# Shaping a nanobody against a DUF1476 protein

A phenylalanine on a helix rich in charged residues was the landmark of this site on the target, a DUF1476 domain-containing protein from Alphaproteobacteria. Every structure and every verdict on binding here came from prediction, not measurement.

Target sequence: MTTFDDRKNAFEKKYAHDEEMLFKAVARRNRLVGLWAAELLGKSGSEADAYAKEIVLADLKLPGPDDVIERLEADLGARADAATIRAKLDELLPVAKAQLIAELDDQEG

Starting nanobody sequence: QVQLVESGGGMVQPGGSLRLSCAASGFTFSDYDMSWVRRAPGKGPEWVSYIDDESKKILYADSVKGRFTISRDNAKNTLYLQMNSLKPEDTALYYCARHDDETFFLAYWGQGTQVTVSS

Folding the sequences together gives this model.
């Protein structure tokens, strides 16, 4: 069983130059931040999943995280500001990378 | 095993058309939203188009809107991309990719089909 830090470091070492894996990690991060925002909005179950899907799709259209941040600022209002949203995105990227590593291990095992 | 196999690429002149196909197997194709993603020479992946499982929600990148049409045939387990008015900047390796909404995001990609737009 690997720790979170071990999974983060393994992803960085193994996939540092794999643009496909980085593309997948960013999309997963966007789903995670969408689920976080959905909770703040009082959404659960299928509503939370639908909201998170919209966040992932919004970022696919344009490069960079600015569209996600703008969408989340508009939706969350006083519940979170841009600085909080940026911090959450930064927090969730290594989480997303660790999850990708775990899924690859499950597929191999 | 999840498998996605793209086909229909080739060389074409600017202004020409191509139709890409993606044959899906190893999963229930009709349960999954799908996308086309492309990788131009020397660049990272760029999302192109999205279609949901029932073809009700369809999205395009601004760079291809009005020129490309995504569709699917769930009875044949096949995803399509009709590409019209092709430009040199559309030159890329084109992949179909499966979305997974119920768990952590996991996109299965095929091996890709090459599209080259050159005079």
């Amino acid at each position: 069983m690997t720790t979170f830090d071990d999974r983060k470091n393994a992803f960085e070492k193994k996939y540092a130059h794999d643009e496909e894996m980085l593309f997948k990690a960013v999309a997963r991060r966007n789903r995670l931040v969408g689920l976080w925002a959905a909770e703040l909005l009082g959404k659960s179950g299928s509503e939370a999943d639908a909201y998170a899907k919209e966040i992932v799709l919004a970022d696919l259209k344009l490069p960079g995280p600015d569209d996600v941040i703008e969408r989340l600022e508009a939706d969350l209002g006083a519940r979170a500001d841009a600085a909080t949203i940026r911090a959450k995105l930064d927090e969730l990227l290594p989480v997303a990378k660790a999850q990708l590593i775990a899924e690859l291990d499950d597929q191999e095992g | 095993q999840v498998q996605l196999v793209e086909s229909g690429g080739g060389m074409v002149q600017p202004g020409g058309s191509l139709r890409l196909s993606c044959a899906a197997s190893g999963f229930t194709f009709s349960d999954y939203d799908m996308s086309w993603v492309r990788r131009a020479p020397g660049k990272g992946p760029e999302w192109v188009s999205y279609i949901d499982d029932e073809s009700k929600k369809i999205l395009y990148a601004d760079s291809v809107k009005g020129r490309f049409t995504i569709s699917r045939d769930n009875a044949k387990n096949t995803l399509y991309l009709q590409m019209n008015s092709l430009k040199p900047e559309d030159t890329a390796l084109y992949y179909c990719a499966r979305h997974d909404d119920e768990t952590f995001f996991l996109a299965y990609w095929g091996q890709g089909t090459q599209v080259t737009v050159s005079s």

Residues were numbered sequentially along each chain, without an antibody numbering scheme. The landmark, target Phe23, lay against Pro45 and Trp109 of the binder's framework. Binder Asp33, Arg39 and Lys57 formed salt bridges with target Lys53, Glu19 and Glu54, respectively. Each mutant was made by swapping residues in the best binder so far, called the working design.

## CDR3 and the salt bridges of CDR1 and CDR2

What Asp33His, Phe104Tyr and Phe105Trp did was reduce predicted binding. Binder Asp33 had paired with target Lys53, and binder Phe105 had rested on target Ala27 and Arg28, while position 104 had no stable partner. The mutant could not be placed reliably, so a lost charge pair and an oversized ring were only possible explanations.

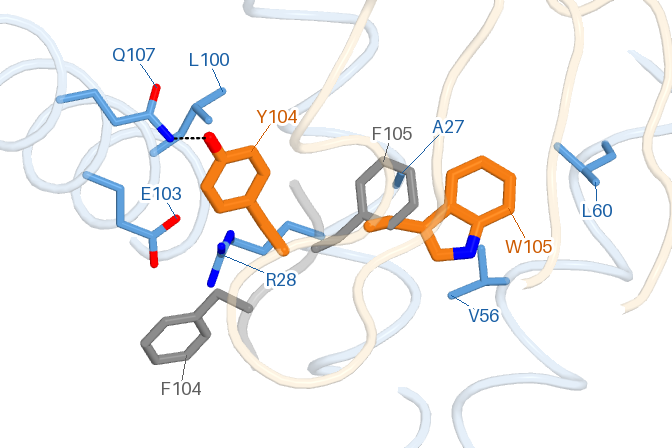
Phe104Tyr and Phe105Trp are shown near target Ala27 and Arg28, with old side chains gray, new ones orange and target residues blue. These views use one predicted model apiece and draw its polar contacts as dashes; some don't hold up in repeat predictions, and the text doesn't count them.

Following Thr103Arg and Tyr108Phe, predicted affinity was maintained at about the level of the working design. Binder Thr103 had only grazed target Arg31, whereas the longer arginine formed a salt bridge with target Glu103. Removing the hydroxyl of binder Tyr108 cost a hydrogen bond to target Gln107. Gain and loss may have cancelled, and neither swap was kept.

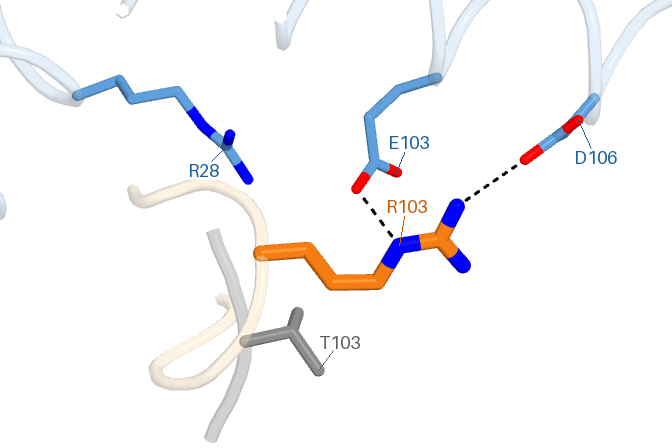
Thr103Arg is shown with target Arg28, Glu103 and Asp106.

With Lys57Tyr, Phe105Met and Leu106Ile, modelled binding went down. The swaps removed the charge that had paired with target Glu54 and the ring that had met target Ala27 and Arg28; binder Leu106 had made no lasting contact. No dependable pose emerged to show which loss mattered, and the mutant was dropped.

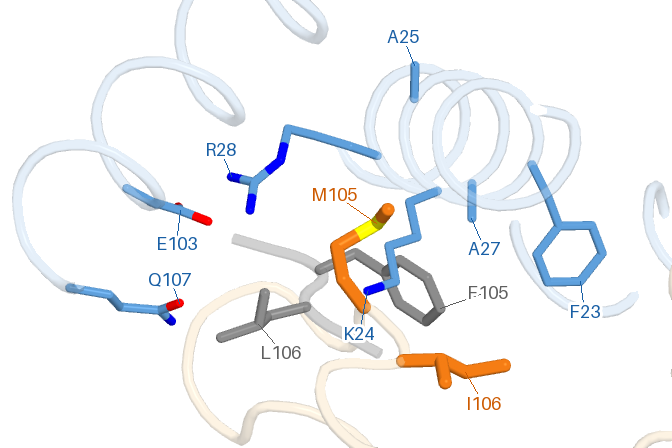
Phe105Met and Leu106Ile appear beside target Phe23, Ala27 and Arg28.

Asp101Glu, Thr103Pro and Phe104Asn were predicted to render the binder about as potent as the working design. At positions that had made little contact, binder Glu101 bridged to target Lys53 and made a backbone hydrogen bond with target Arg31, the proline leaned on target Glu103, and the asparagine brushed the surface. Binder Phe105 also reached target Val56. These extra contacts brought no evident benefit, and the swaps were set aside.

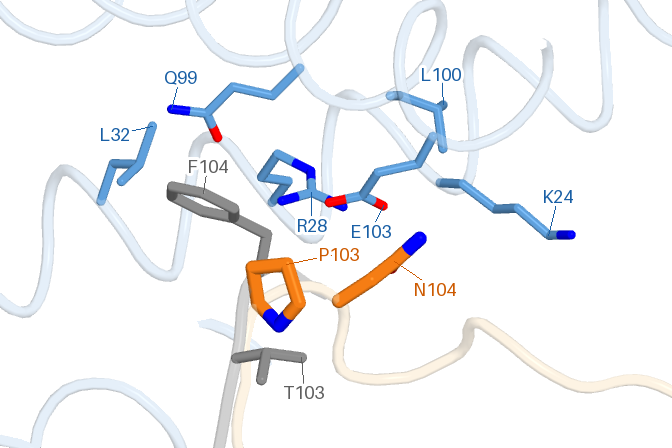
Phe104Asn and Thr103Pro are drawn with target Arg28, Leu100 and Glu103.

Asp101Glu, Thr103Asp and Phe104His pushed computed binding essentially nowhere. Binder Asp103 formed salt bridges with target Arg28 and Arg31 but also approached target Glu103, whose like charge may have offset them. The histidine lay against target Lys53, and this time binder Glu101 found no regular partner.

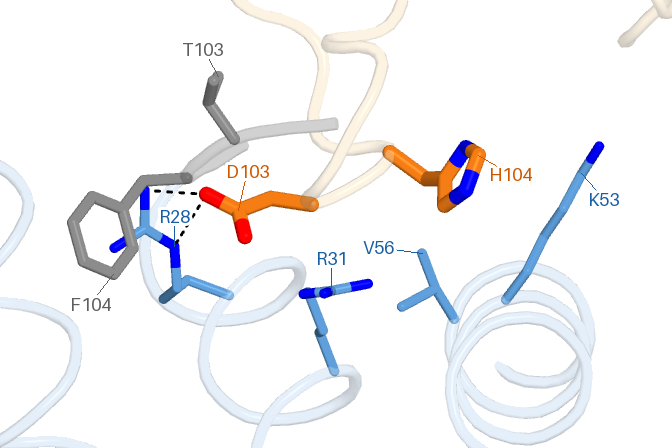
Phe104His and Thr103Asp are shown near target Arg28, Arg31 and Lys53, with the old binder laid onto the new pose.

What Thr103Ile, Phe104Leu and Tyr108Phe did was leave predicted binding much as it was. The isoleucine skimmed target Arg28 and Glu103, and the leucine stayed unengaged. The hydrogen bond to target Gln107 vanished again, now with no new salt bridge, which suggested that it had contributed little.

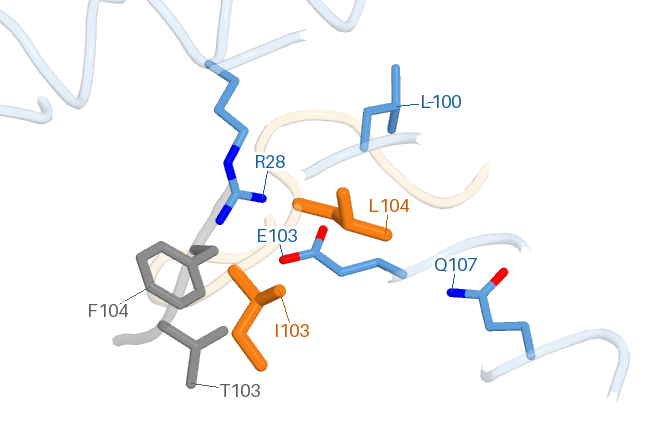
Phe104Leu and Thr103Ile appear near target Arg28 and Glu103, with the old binder superimposed on the new pose.

After Thr103Asp and Phe104Ser, modelled affinity held roughly level. The aspartate gained a backbone hydrogen bond with target Arg28 but again sat near the negative target Glu103, while the serine only grazed target Arg28 and Arg31. The ring of binder Phe104 appeared dispensable.

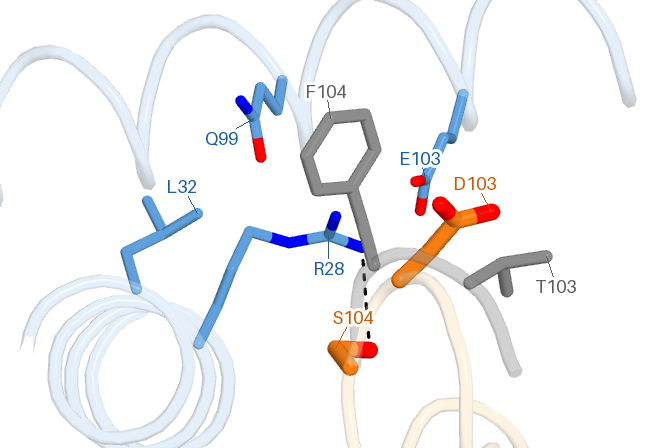
Phe104Ser and Thr103Asp are drawn with target Arg28 and Glu103.

What happened with Asp33Thr, Phe105Asp and Leu106Asn was that predicted binding fell. The swaps took away the acid facing target Lys53 and made two hydrophobic loop residues polar. No trustworthy pose was found. All three mutants that had fared this way combined a swap at binder position 105 with the loss of a salt-bridging residue, so those causes could not be separated. The starting sequence remained the working design.

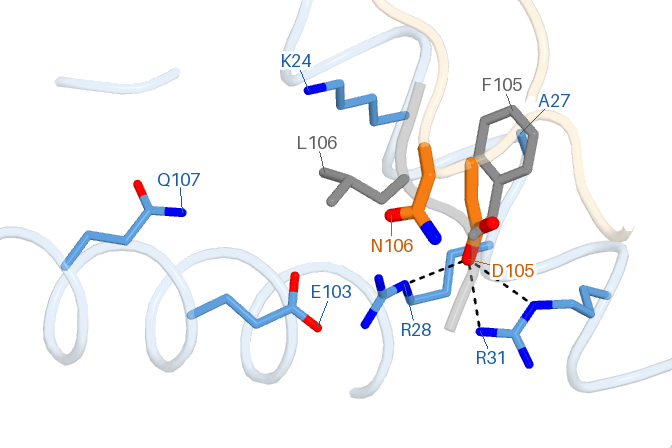
Phe105Asp and Leu106Asn are shown with target Lys24, Ala27 and Arg28.

## The base of CDR3 and the helix bearing target Val56

His99Phe and Phe104Gly were predicted to render the binder far more potent at binding. Binder His99 had scarcely reached target Leu60, but phenylalanine settled against target Lys53, Val56 and Leu57. A nonpolar ring plausibly suited this patch of two aliphatic side chains and the hydrocarbon stem of a lysine. The glycine made only glancing contacts. Elsewhere, binder Asp62 met target Lys61 and Leu62, with a hydrogen bond between its backbone and the lysine's, while binder Ala107 lost its backbone hydrogen bond to target Lys24. This mutant became the working design.

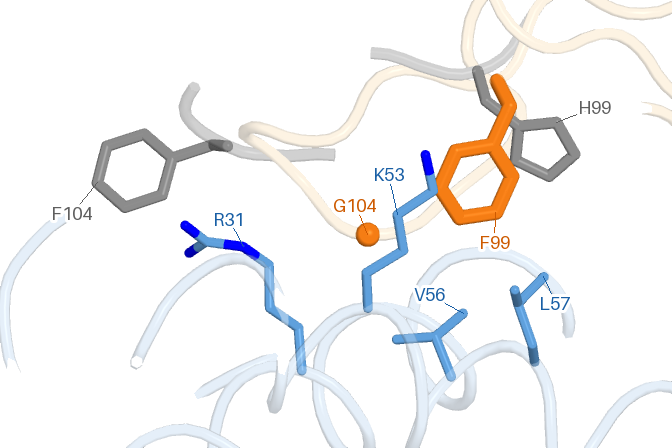
His99Phe and Phe104Gly are shown with target Arg31, Lys53, Val56 and Leu57, with the old binder laid onto the new pose.

Phe105Asp, Leu106Glu and Ala107Gln moved predicted binding neither clearly up nor down, and were not kept. In the working design, binder Phe105 lay on target Lys24 and Leu100; aspartate retained the lysine contact and paired with target Arg28, perhaps trading packing for charge attraction. The glutamate touched target Phe23 less than leucine had, and the glutamine made only light contacts. Binder Phe99 lost target Leu57, while binder Trp109 gained target Lys24.

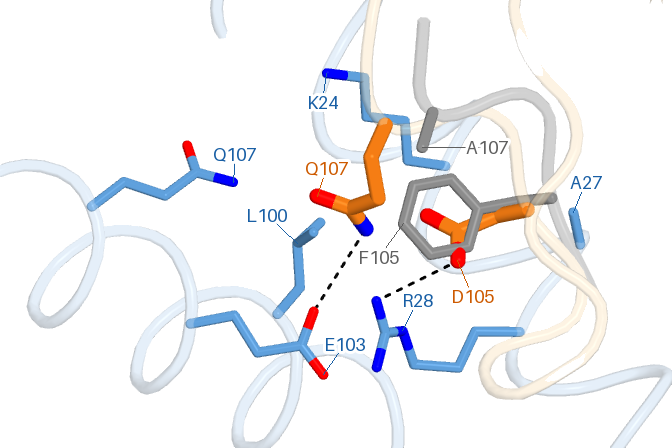
Phe105Asp and Ala107Gln appear with target Lys24, Arg28 and Leu100.

The effect of Asp33Glu and Phe99Val was to reduce computed binding, and both were discarded. Glutamate preserved the salt bridge to target Lys53, but valine kept none of the ring's contacts with target Lys53, Val56 and Leu57. Binder Asp62 and Asp101 also lost some packing. The likeliest explanation was that valine, though hydrophobic, was too short to reach the patch.

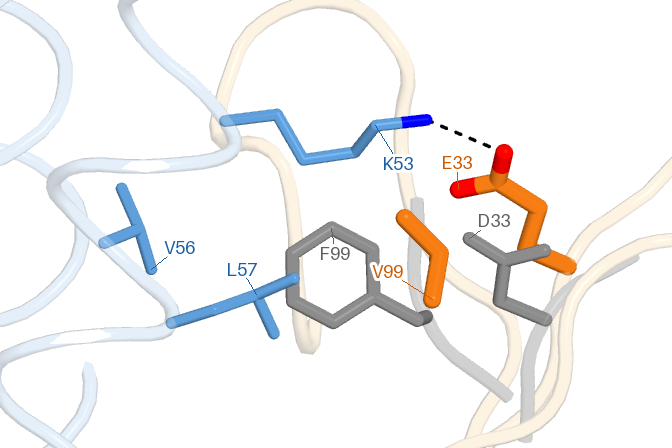
Phe99Val and Asp33Glu are drawn with target Lys53, Val56 and Leu57.

## CDR3 and the charged patch around target Arg28

Predicted affinity following Thr103Asp, Phe105Asp and Ala107Arg stayed near that of the working design. Binder Asp105 paired with target Arg28, and binder Arg107 with target Glu103. However, binder Asp103 lay near target Glu103, and the new arginine near target Arg28. On this surface of mixed charge, repulsion may have balanced attraction.

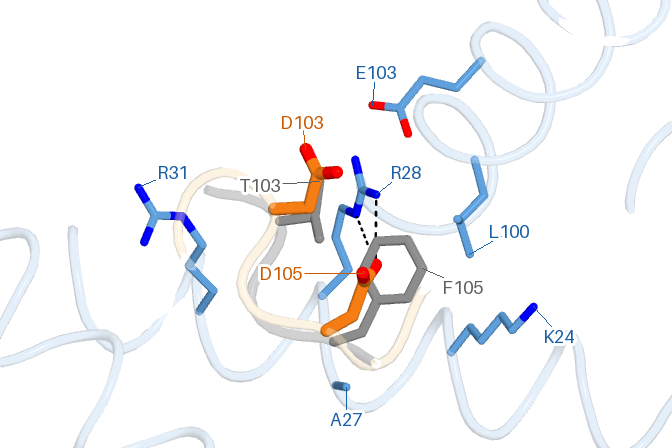
Phe105Asp and Thr103Asp are shown with target Lys24, Arg28 and Glu103.

With Thr103Val and Gly104Phe, modelled binding stayed about where it was, and the working design was unchanged. Valine gave up threonine's contact with target Arg28, and the restored phenylalanine found no stable partner. Because the glycine could be reversed at little apparent cost, His99Phe probably accounted for most of the earlier gain.

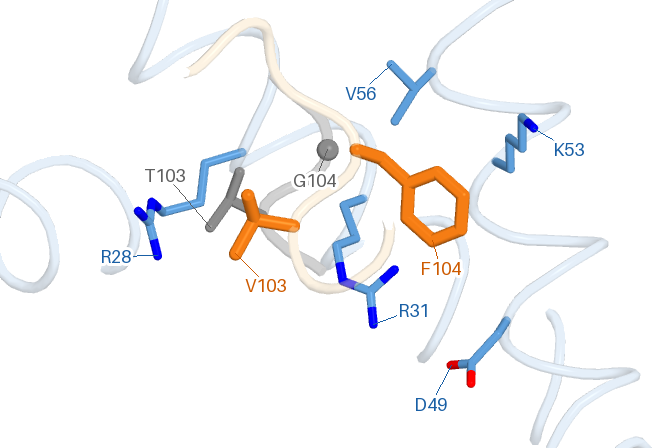
Gly104Phe and Thr103Val appear with target Arg28, Arg31 and Val56.

Asp101Ala, Thr103Arg and Leu106His rendered the binder far more potent in prediction. Where threonine had simply rested on target Arg28, binder Arg103 made a backbone hydrogen bond to it, despite their like charges, and bridged to target Glu103. Binder Ala101 kept a backbone hydrogen bond with target Arg31 but surrendered the salt bridge to target Lys53. The histidine loosened contact with target Phe23, and binder Phe99 slipped off target Leu57. Arginine was a plausible contributor, but its salt bridge had brought no net gain earlier, so any benefit seemed to depend on the surrounding residues. All three swaps entered the working design.

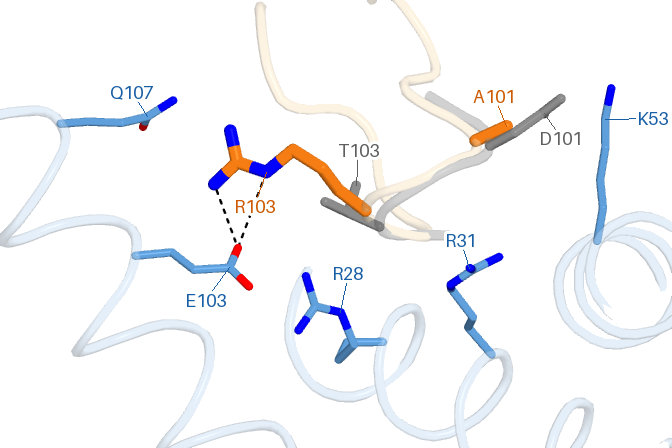
Thr103Arg and Asp101Ala are drawn with target Arg28, Arg31, Lys53 and Glu103.

Phe99Trp, Phe105Val and Ala107Gln pushed predicted binding sharply downward and were rejected. Tryptophan still met target Lys53 and Val56, valine exchanged target Leu100 for Ala27, and glutamine remained peripheral. The contacts did not explain so large a fall, although a poorer fit of the bulkier ring or the lost reach to target Leu100 was conceivable.

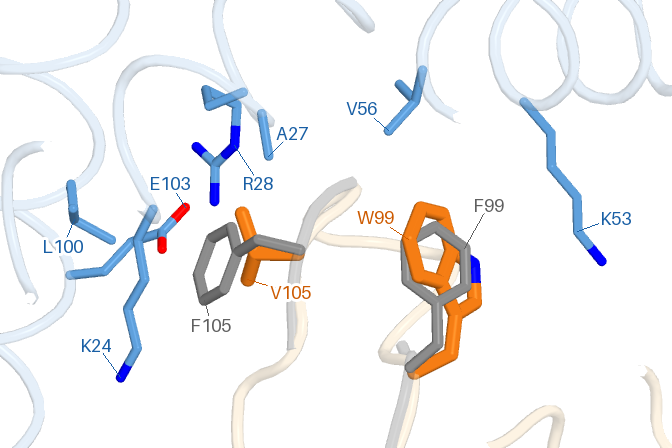
Phe105Val and Phe99Trp are shown with target Arg28, Lys53, Val56 and Leu100.

What Lys57Arg, Arg103Thr and Gly104Phe did was greatly reduce modelled binding, so none was kept. Binder Arg57 retained the salt bridge to target Glu54 but lost contact with target Leu57. Threonine forfeited the links to target Arg28 and Glu103, while phenylalanine gained packing against target Arg31, Lys53 and Val56. Since Gly104Phe had been tolerated before, losing binder Arg103 seemed a likelier cause, though it was not isolated.

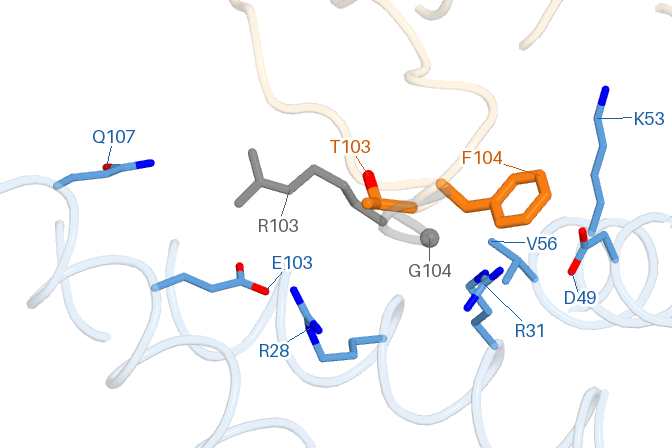
Gly104Phe and Arg103Thr appear with target Arg28, Arg31, Lys53 and Glu103.

Following Arg103Tyr, His106Met and Ala107Gly, predicted affinity decreased steeply from that of the working design. Tyrosine lay against target Arg28 and Glu103 but could not form a salt bridge. Methionine regained packing on target Phe23, and glycine, like alanine, only brushed target Lys24. Binder Trp47 meanwhile lost target Phe23, Val56 and Leu57 and met Lys61, so disturbed framework packing may have compounded the missing charge.

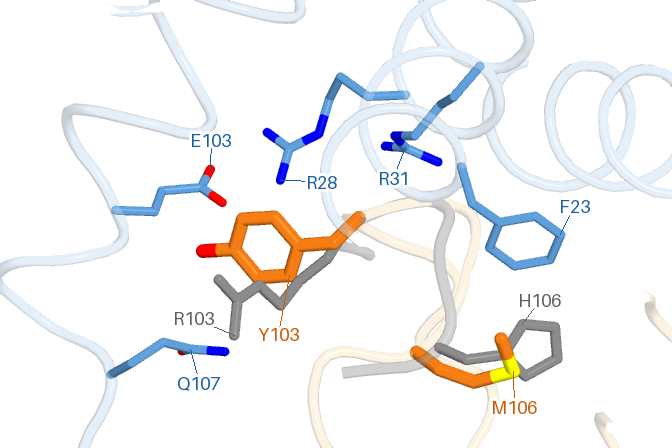
Arg103Tyr and His106Met are drawn with target Phe23, Arg28 and Glu103.

## The interface as a whole

The best design carried His99Phe, Asp101Ala, Thr103Arg, Phe104Gly and Leu106His. Its interface was modelled with confidence, and it was predicted to bind far better than the starting nanobody.

Final sequence: QVQLVESGGGMVQPGGSLRLSCAASGFTFSDYDMSWVRRAPGKGPEWVSYIDDESKKILYADSVKGRFTISRDNAKNTLYLQMNSLKPEDTALYYCARFDAERGFHAYWGQGTQVTVSS

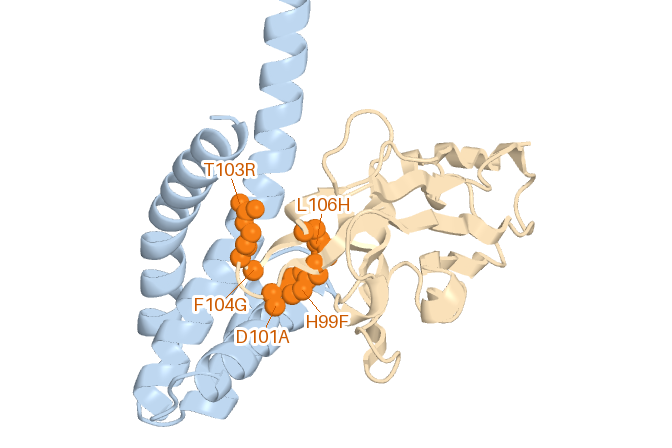
The final complex is shown with the target pale blue, the binder pale orange and the side chains that differ from the start as orange spheres.

The predictions favored a binder that covered the target's hydrophobic Phe23, Val56, Leu57 and Leu60, using its own Val37, Pro45, Trp47, Tyr50, Leu59 and Trp109 together with a phenylalanine at position 99. Around that core, they favored opposite charges: binder Asp33, Arg39, Lys57 and Arg103 against target Lys53, Glu19, Glu54 and Glu103, respectively. Binder positions 101 and 102 held target Arg31 through backbone hydrogen bonds, and alanine sufficed at 101. Binder Phe105 covered target Lys24, Arg28 and Leu100, although aspartate was tolerated there in mutants where it paired with the arginine.

The changes to avoid, each judged only in combination with others, were shrinking or enlarging binder Phe99, removing the charges at binder positions 33 and 57, and replacing binder Arg103 with a neutral residue. Extra salt bridges alone did not reliably raise predicted binding, particularly where a new charge also landed beside one of the same sign.